# A minibinder against a bacterial HPr domain

The target is a bacterial HPr domain-containing protein, possibly one domain of a longer chain.

Target sequence: MKTVQISLNSIDKVKSFVNELAKYDVDFDLVSGRYVIDAKSIMGIFSLDLSKPIDLNIHAEDNVEQILEALSPYIIK

Starting minibinder, 94 residues: SVEEEVAAAKKELNKLVDELARLLKRMKRAVNKITDGSKPYPEHLLRSFQTWFKLFKESAIEVNDPDDLREVIQLAIELIAFVKRVIATIEANQ

Structure prediction before any mutation:
């Protein structure tokens, strides 16, 4: 599991981020404070405070580097 | 025309923003009535929904592509439905 911090501070970023994640048969968690949600769930995404940085957990074994490159527009650290 | 489509979409989005504003005021009142240990999660949801509300208001001003506006409208409709369910759950426990 790889963890990166992302910013989703506009609806355009949310839309492009969700579309990018859909390309991978991999589980993703978004973590905001103590709350953990499925990054592919619209109800989960609505529960995120998008004004703050969000942790993304990437549950990939073989293609982590490919995923990180594709997600680079959203990654803060 | 594209200009007519954009204006109609912005009018629709502004109506949804107004409805969301009313729902969030109702949600805040319902959350404020919670007196037990269940309060932190609905408070978290309210803060998250208030951020989404701000983003929808910004999109009504800043977005000018009609297809992008339709996607924003669909998201607003889905959030309104979710907020209504949250309110109903909170009020049912009062």
């Amino acid at each position: 599991m790889k963890t990166v911090q992302i910013s989703l501070n506009s609806i355009d970023k949310v839309k492009s981020f969700v579309n990018e994640l859909a390309k991978y048969d991999v589980d993703f968690d978004l973590v905001s404070g103590r709350y953990v949600i499925d990054a592919k769930s619209i109800m989960g995404i609505f529960s995120l405070d998008l004004s703050k940085p969000i942790d993304l957990n990437i549950h990939a074994e073989d293609n982590v580097e490919q995923i990180l490159e594709a997600l680079s527009p959203y990654i803060i650290k | 025309s594209v200009e007519e489509e954009v204006a109609a979409a912005k009018k629709e989005l502004n109506k949804l923003v107004d409805e969301l504003a009313r729902l969030l005021k109702r949600m805040k009142r319902a959350v404020n009535k919670i007196t037990d240990g269940s309060k932190p999660y609905p408070e978290h949801l309210l803060r998250s929904f208030q951020t989404w509300f701000k983003l929808f208001k910004e999109s009504a001003i800043e977005v000018n592509d009609p297809d992008d506006l339709r996607e924003v409208i669909q998201l607003a409709i889905e959030l309104i439905a979710f907020v209504k369910r949250v309110i109903a759950t909170i009020e049912a426990n009062q």

The target's site has a hydrophobic middle, including Ile11, Ile42, Met43, Phe46 and Leu50. Asp12 and Lys15 form a charged edge, and Tyr35, Ser47 and Asp49 a polar rim. The binder covers the site with its second and third helices.

All structures and outcomes here are computed predictions, untested by experiment. Each trial mutates the best binder so far, the incumbent, which stays in place unless a replacement is stated.

## From the rim to the hydrophobic middle

Trial 1, p.Tyr41Arg, replaces a ring that rests against target Tyr35. The variant's engagement with the target likely fades sharply. No reliable placement emerges, suggesting that a flexible, charged side chain cannot stand in for this aromatic contact.

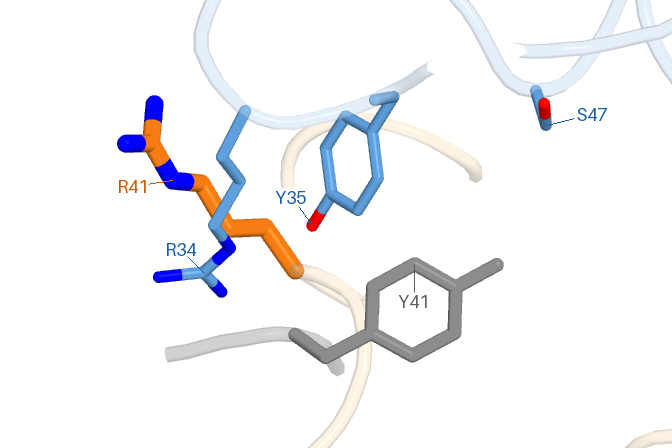
p.Tyr41Arg, with the old side chain gray, the new one orange, and target Arg34, Tyr35 and Ser47 blue. Here and below, any dashes link polar atoms that lie close in one sampled model; the text follows the consensus of the predictions, so the two can differ.

Trial 2 is p.Ser59Ile + p.Glu71Tyr. The serine grazes target Ile11, and the glutamate lies against target Lys15 in a salt bridge. Carrying both mutations, the binder is predicted to bind worse than the incumbent. Both new side chains reach target Ile11, but the salt bridge goes and binder Phe56 loses Ile11. The added packing may not repay those losses.

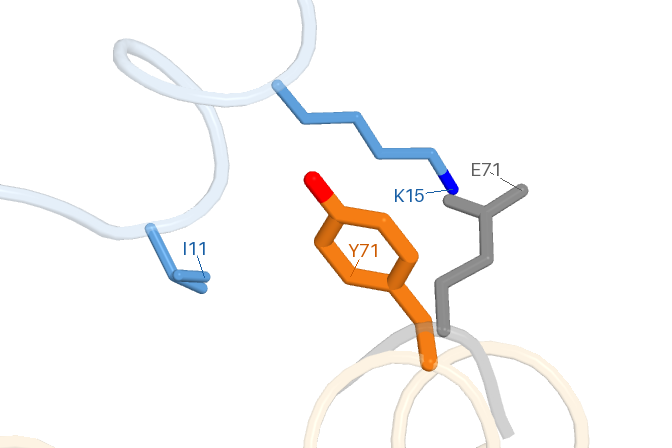
p.Glu71Tyr beside target Ile11 and Lys15.

Trial 3, p.Leu79Phe, enlarges a third-helix residue that touches target Phe46. In this binder, the mutation greatly reduces predicted binding. The complex has no dependable arrangement, perhaps because the rigid ring cannot fit where leucine does.

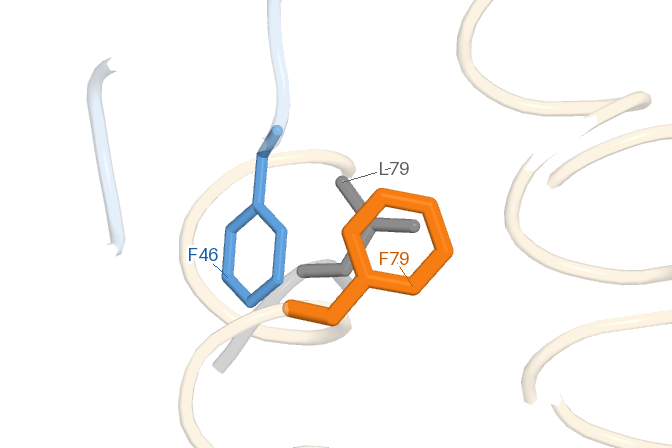
p.Leu79Phe beside target Phe46.

## The charged edge and a position outside the interface

Trial 4, p.Asp68Asn, neutralizes a third-helix carboxylate that pairs with target Lys15 and sits near the like charge of target Asp12. Predicted affinity is higher, and the variant becomes the incumbent. The asparagine hydrogen-bonds to both target residues. An amide of nearly the same size probably removes the repulsion while still suiting both charges.

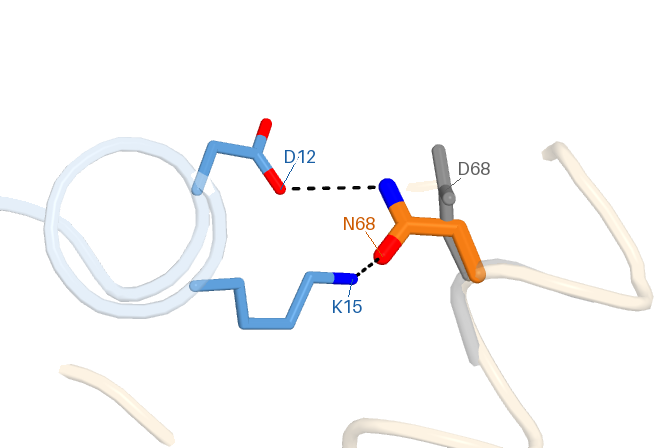
p.Asp68Asn with target Asp12 and Lys15.

Trial 5, p.Phe53Arg, changes a second-helix residue with no lasting target contact. Engagement likely intensifies, and the mutation is carried forward. The arginine finds no steady partner either, although binder Trp52 gains target Ile11 and binder Leu55 gains target Asn9. The effect may be indirect; the contacts do not establish its cause.

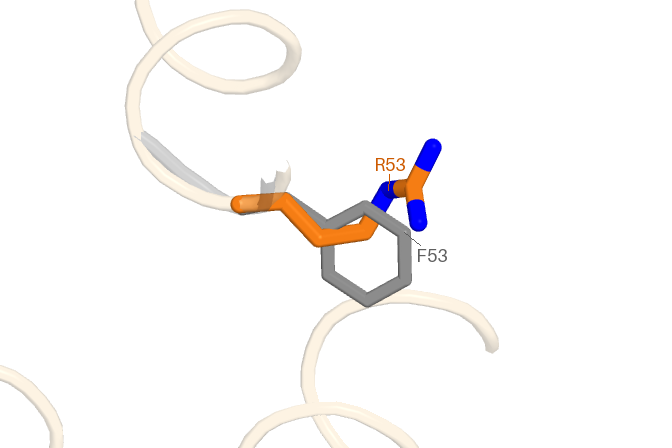
p.Phe53Arg, with no target residue near enough to draw.

Trial 6, p.Glu71Arg + p.Glu78Arg, reverses the charges of residues that respectively pair with target Lys15 and lean on target Phe46. Carrying the pair, the binder is expected to bind worse. Binder Arg78 lies against target Ile42 and Phe46, while binder Arg71 only skims the lysine. Losing the salt bridge is a plausible cost, as in trial 2, though neither trial isolates it.

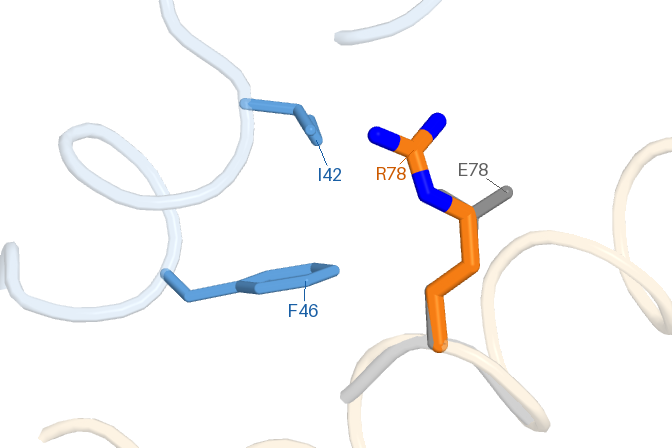
p.Glu78Arg with target Ile42 and Phe46.

## The hydrophobic middle and its borders

Trial 7, p.Phe82Ile, replaces a third-helix ring touching target Met43 and Phe46. The mutation reduces modelled binding. Isoleucine keeps both partners, but binder Leu55 loses target Asn9 and Ser10, so the branched side chain may shift how the binder sits.

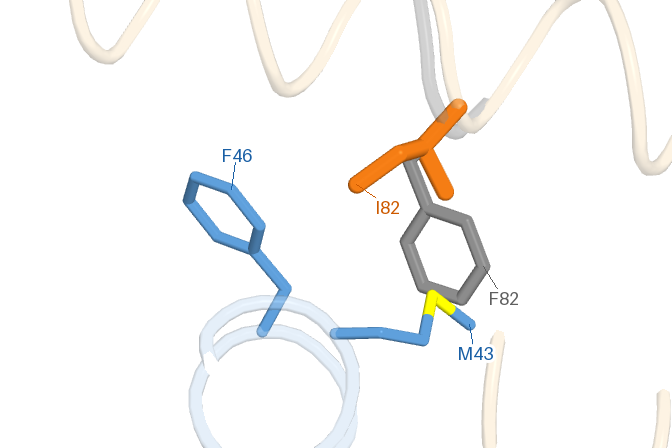
p.Phe82Ile with target Met43 and Phe46.

Trial 8, p.Phe56Tyr, adds a hydroxyl to a second-helix ring lying on target Ile11. Computed affinity is far lower than the incumbent's. There is no trustworthy bound model, and I suspect this nonpolar spot offers the hydroxyl neither room nor a partner.

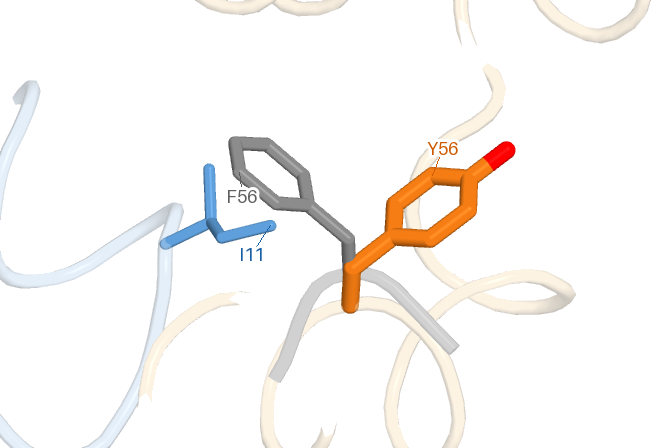
p.Phe56Tyr beside target Ile11.

Trial 9 is p.Asn68Thr + p.Ala88Glu. The asparagine hydrogen-bonds to target Asp12 and Lys15, while the alanine has no regular target partner. Engagement likely fades. Threonine merely brushes the aspartate, and the glutamate makes no steady contact. The lost hydrogen bonds seem the likelier cause, though the mutations are not tested separately.

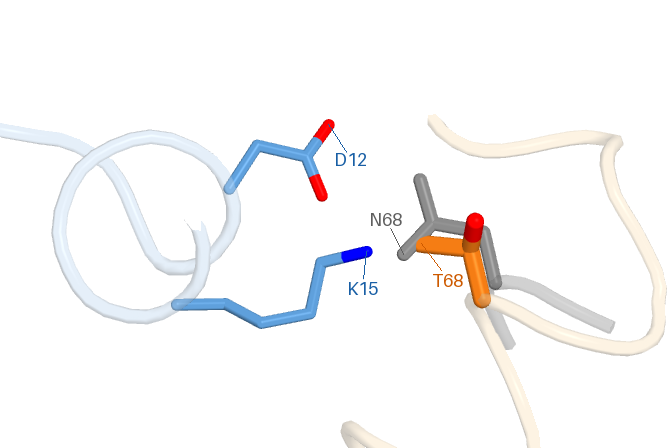
p.Asn68Thr with target Asp12 and Lys15.

Trial 10, p.Val63His + p.Phe82Met, changes a loop residue grazing target Asp12 and the ring on target Met43 and Phe46. With these, the binder is predicted to bind like the incumbent, and neither is kept. Histidine hydrogen-bonds to the aspartate, and methionine retains the ring's partners. Both may be neutral, or their effects may cancel.

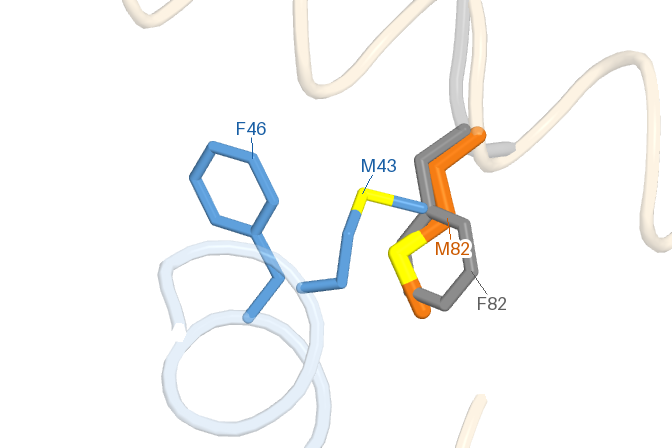
p.Phe82Met with target Met43 and Phe46.

Trial 11 is p.Trp52Ala + p.Val72Thr. The second-helix tryptophan spans target Ile11, Val14, Ile45, Phe46 and Leu50 and hydrogen-bonds to the Phe46 backbone; the third-helix valine touches target Ile11. Together, the mutations boost predicted binding, and both join the incumbent. Alanine keeps only target Phe46, which binder Phe56 now reaches and binder Glu78 and Phe82 leave. The threonine and binder Asn68 each gain a hydrogen bond to target Lys15. Removing bulk may let the helices settle differently while the hydroxyl suits the lysine, but neither mutation can take sole credit.

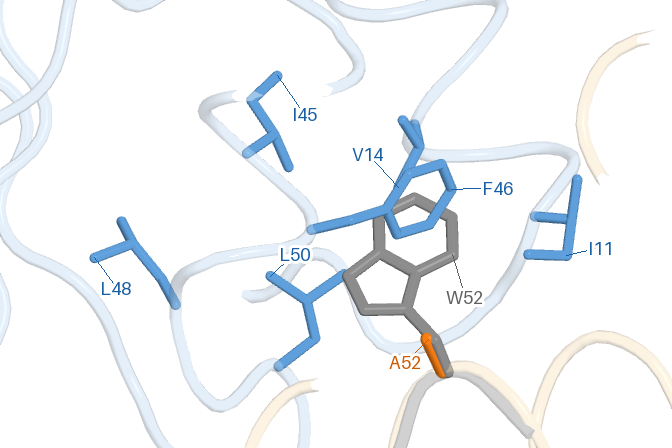
p.Trp52Ala among target Ile11, Val14, Ile45, Phe46, Leu48 and Leu50.

## The rim at target Asp49

Trial 12, p.Arg47His, alters a second-helix residue that only just reaches target Asp49. Engagement likely remains steady, so the incumbent stays. Histidine rests against the aspartate and hydrogen-bonds to it, a bond that may gain little in competition with water.

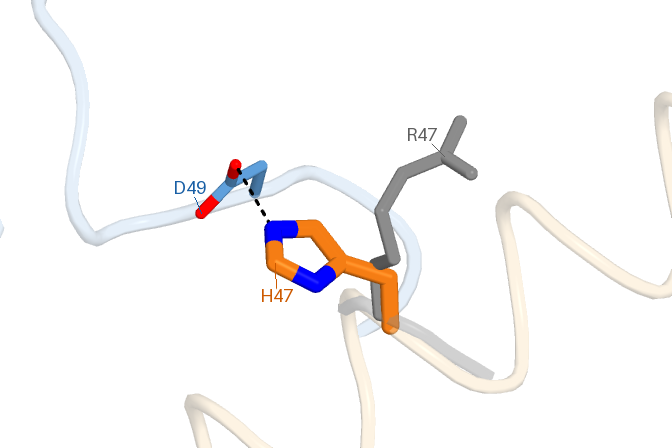
p.Arg47His beside target Asp49.

Trial 13, p.Arg47Asn, replaces the same arginine near target Asp49. Carrying it, the binder is expected to bind like the incumbent, which again stays. Asparagine makes no persistent contact, so this position seems to contribute little whether or not it reaches the target.

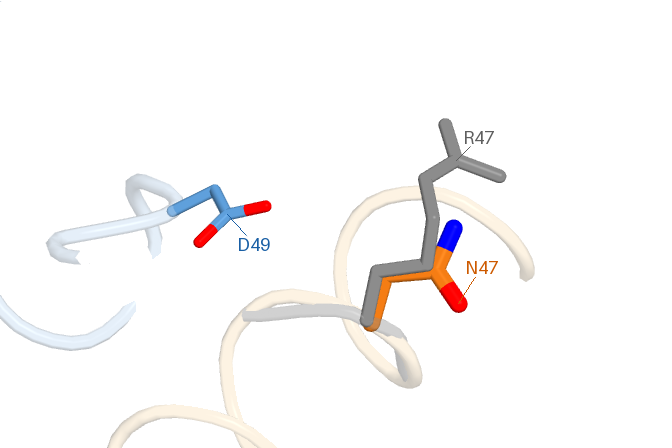
p.Arg47Asn and target Asp49.

## The second helix, between target Ile11 and Tyr35

Trial 14, p.Leu55Phe, enlarges a residue nestled among target Asn9, Ser10, Ile11 and Leu50. The mutation reduces computed binding. The ring has the same neighbors, so the contacts do not explain the loss; its shape may fit less well.

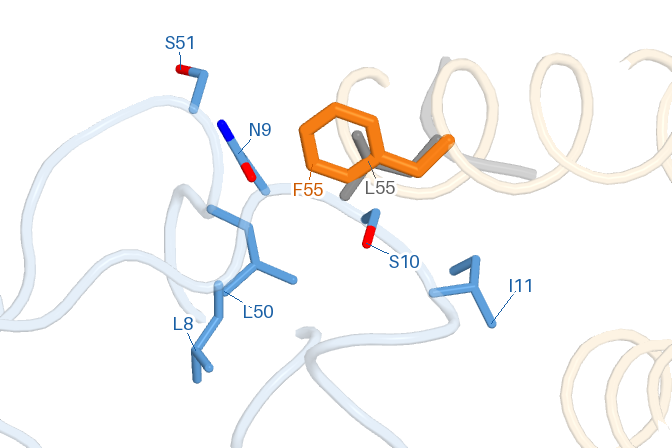
p.Leu55Phe among target Asn9, Ser10, Ile11 and Leu50.

Trial 15, p.Leu55Val + p.Phe56Tyr, changes that leucine and the adjacent ring, which now touches target Ile11 and Phe46. Predicted affinity is far lower. The binder cannot be placed with confidence. Given trial 8, tyrosine could account for this alone, leaving valine's share unknown.

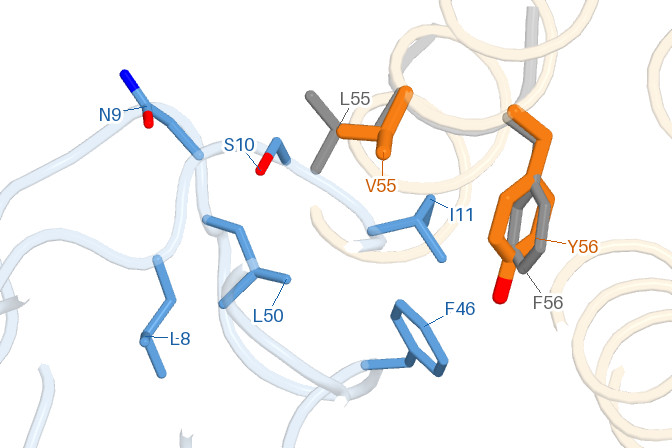
p.Leu55Val + p.Phe56Tyr overlaid on the earlier design's pose, with target Ile11, Phe46 and Leu50.

Trial 16, p.His44Asp, replaces a residue that touches target Tyr35 and hydrogen-bonds to the backbone of target Ser47. Engagement likely holds steady, and the mutation is not kept. Aspartate stays against the tyrosine and hydrogen-bonds to it instead, apparently an even trade.

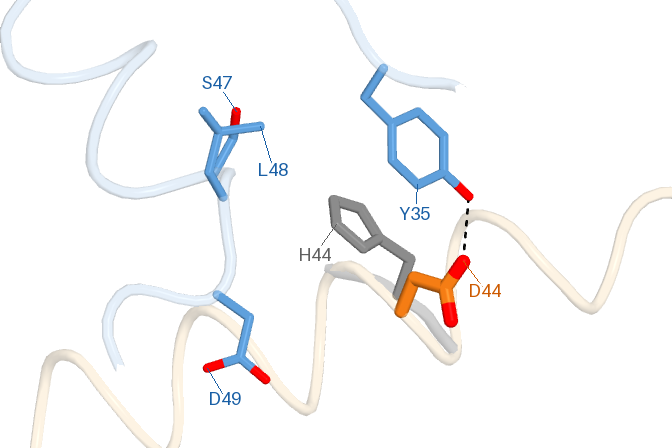
p.His44Asp with target Tyr35, Ser47, Leu48 and Asp49.

Trial 17, p.Phe56Ser, puts a small polar group in place of the ring on target Ile11 and Phe46. With it, the binder is predicted to bind far worse. No convincing complex forms in the model. Taken with the tyrosine results, this suggests the position needs both bulk and a nonpolar tip.

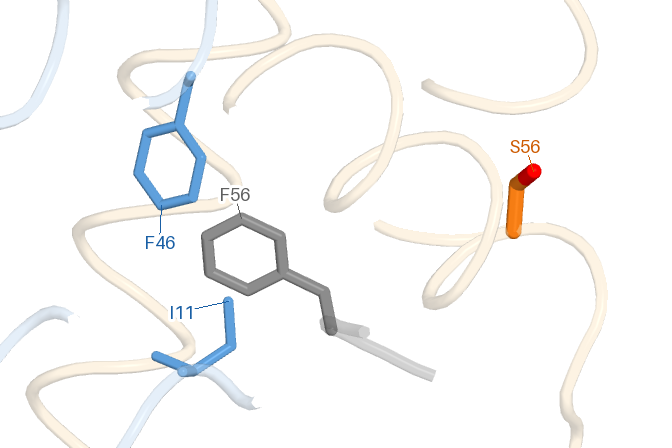
p.Phe56Ser overlaid on the earlier design's pose, with target Ile11 and Phe46.

Trial 18, p.Leu55Ser, shortens the side chain among target Asn9, Ser10, Ile11 and Leu50. In this binder, it sharply reduces expected binding. The placement becomes uncertain, plausibly because serine cannot cover the hydrophobic surface that leucine fits.

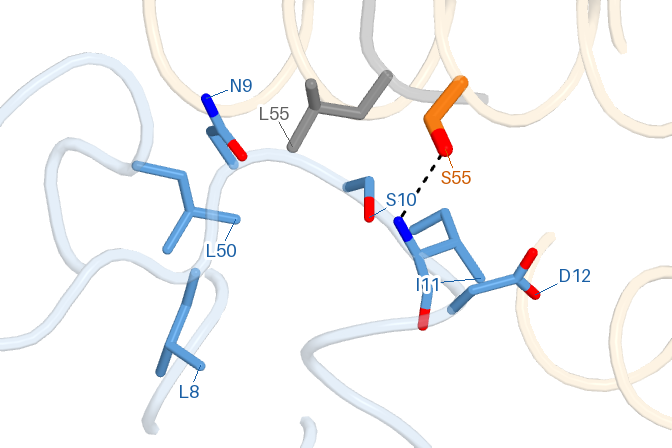
p.Leu55Ser with target Asn9, Ser10, Ile11 and Leu50.

Trial 19, p.Leu55Phe + p.Asn68Tyr, changes the same leucine and the amide bonded to target Asp12 and Lys15. Modelled affinity is far lower than the incumbent's. No reliable arrangement emerges. Since p.Leu55Phe alone costs less, tyrosine probably adds to the damage, perhaps through crowding and lost hydrogen bonds.

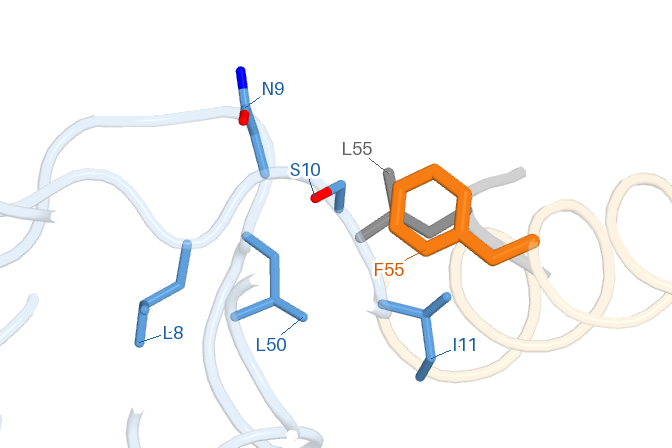
p.Leu55Phe beside target Leu8, Asn9, Ser10, Ile11 and Leu50.

## The whole interface

The best design is the trial 11 variant, carrying p.Trp52Ala + p.Phe53Arg + p.Asp68Asn + p.Val72Thr. It is predicted to bind far better than the start, with a confidently modelled interface.

Final sequence: SVEEEVAAAKKELNKLVDELARLLKRMKRAVNKITDGSKPYPEHLLRSFQTARKLFKESAIEVNDPDNLRETIQLAIELIAFVKRVIATIEANQ

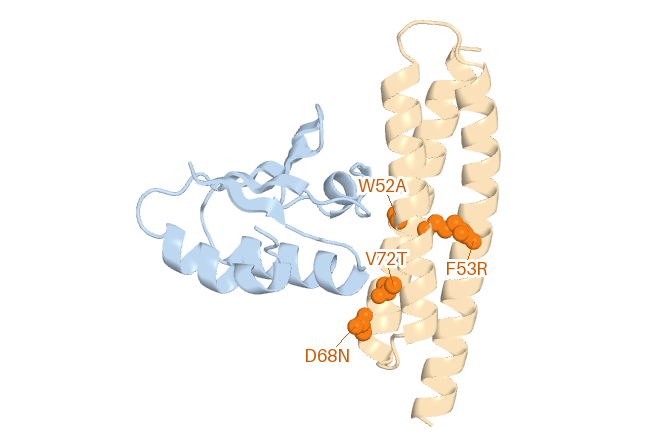
The final complex, with the target pale blue, the binder pale orange, and side chains differing from the start as orange spheres.

The predictions favor closely fitted nonpolar side chains in the middle: binder Leu55 against target Ile11 and Leu50, and binder Phe56 against target Ile11 and Phe46. At the rim they favor binder Tyr41 against target Tyr35, while binder positions 44 and 47 tolerate the polar alternatives tried. Binder Leu79 and Phe82 fare better than phenylalanine and isoleucine respectively, though both are tested only with Trp52 present.

At the charged edge, they favor a neutral amide at binder position 68, bonded to target Asp12 and Lys15, and probably an acid at binder position 71 for the lysine. Binder Ala52 and Thr72 are favored as a pair, and Arg53 without a clear structural reason.

Above all, the predictions argue against hydroxyl-bearing side chains at binder position 56, serine at 55, arginine at 41, and bulky rings at 79 and probably 68. They favor matching shape and polarity over simply adding contacts.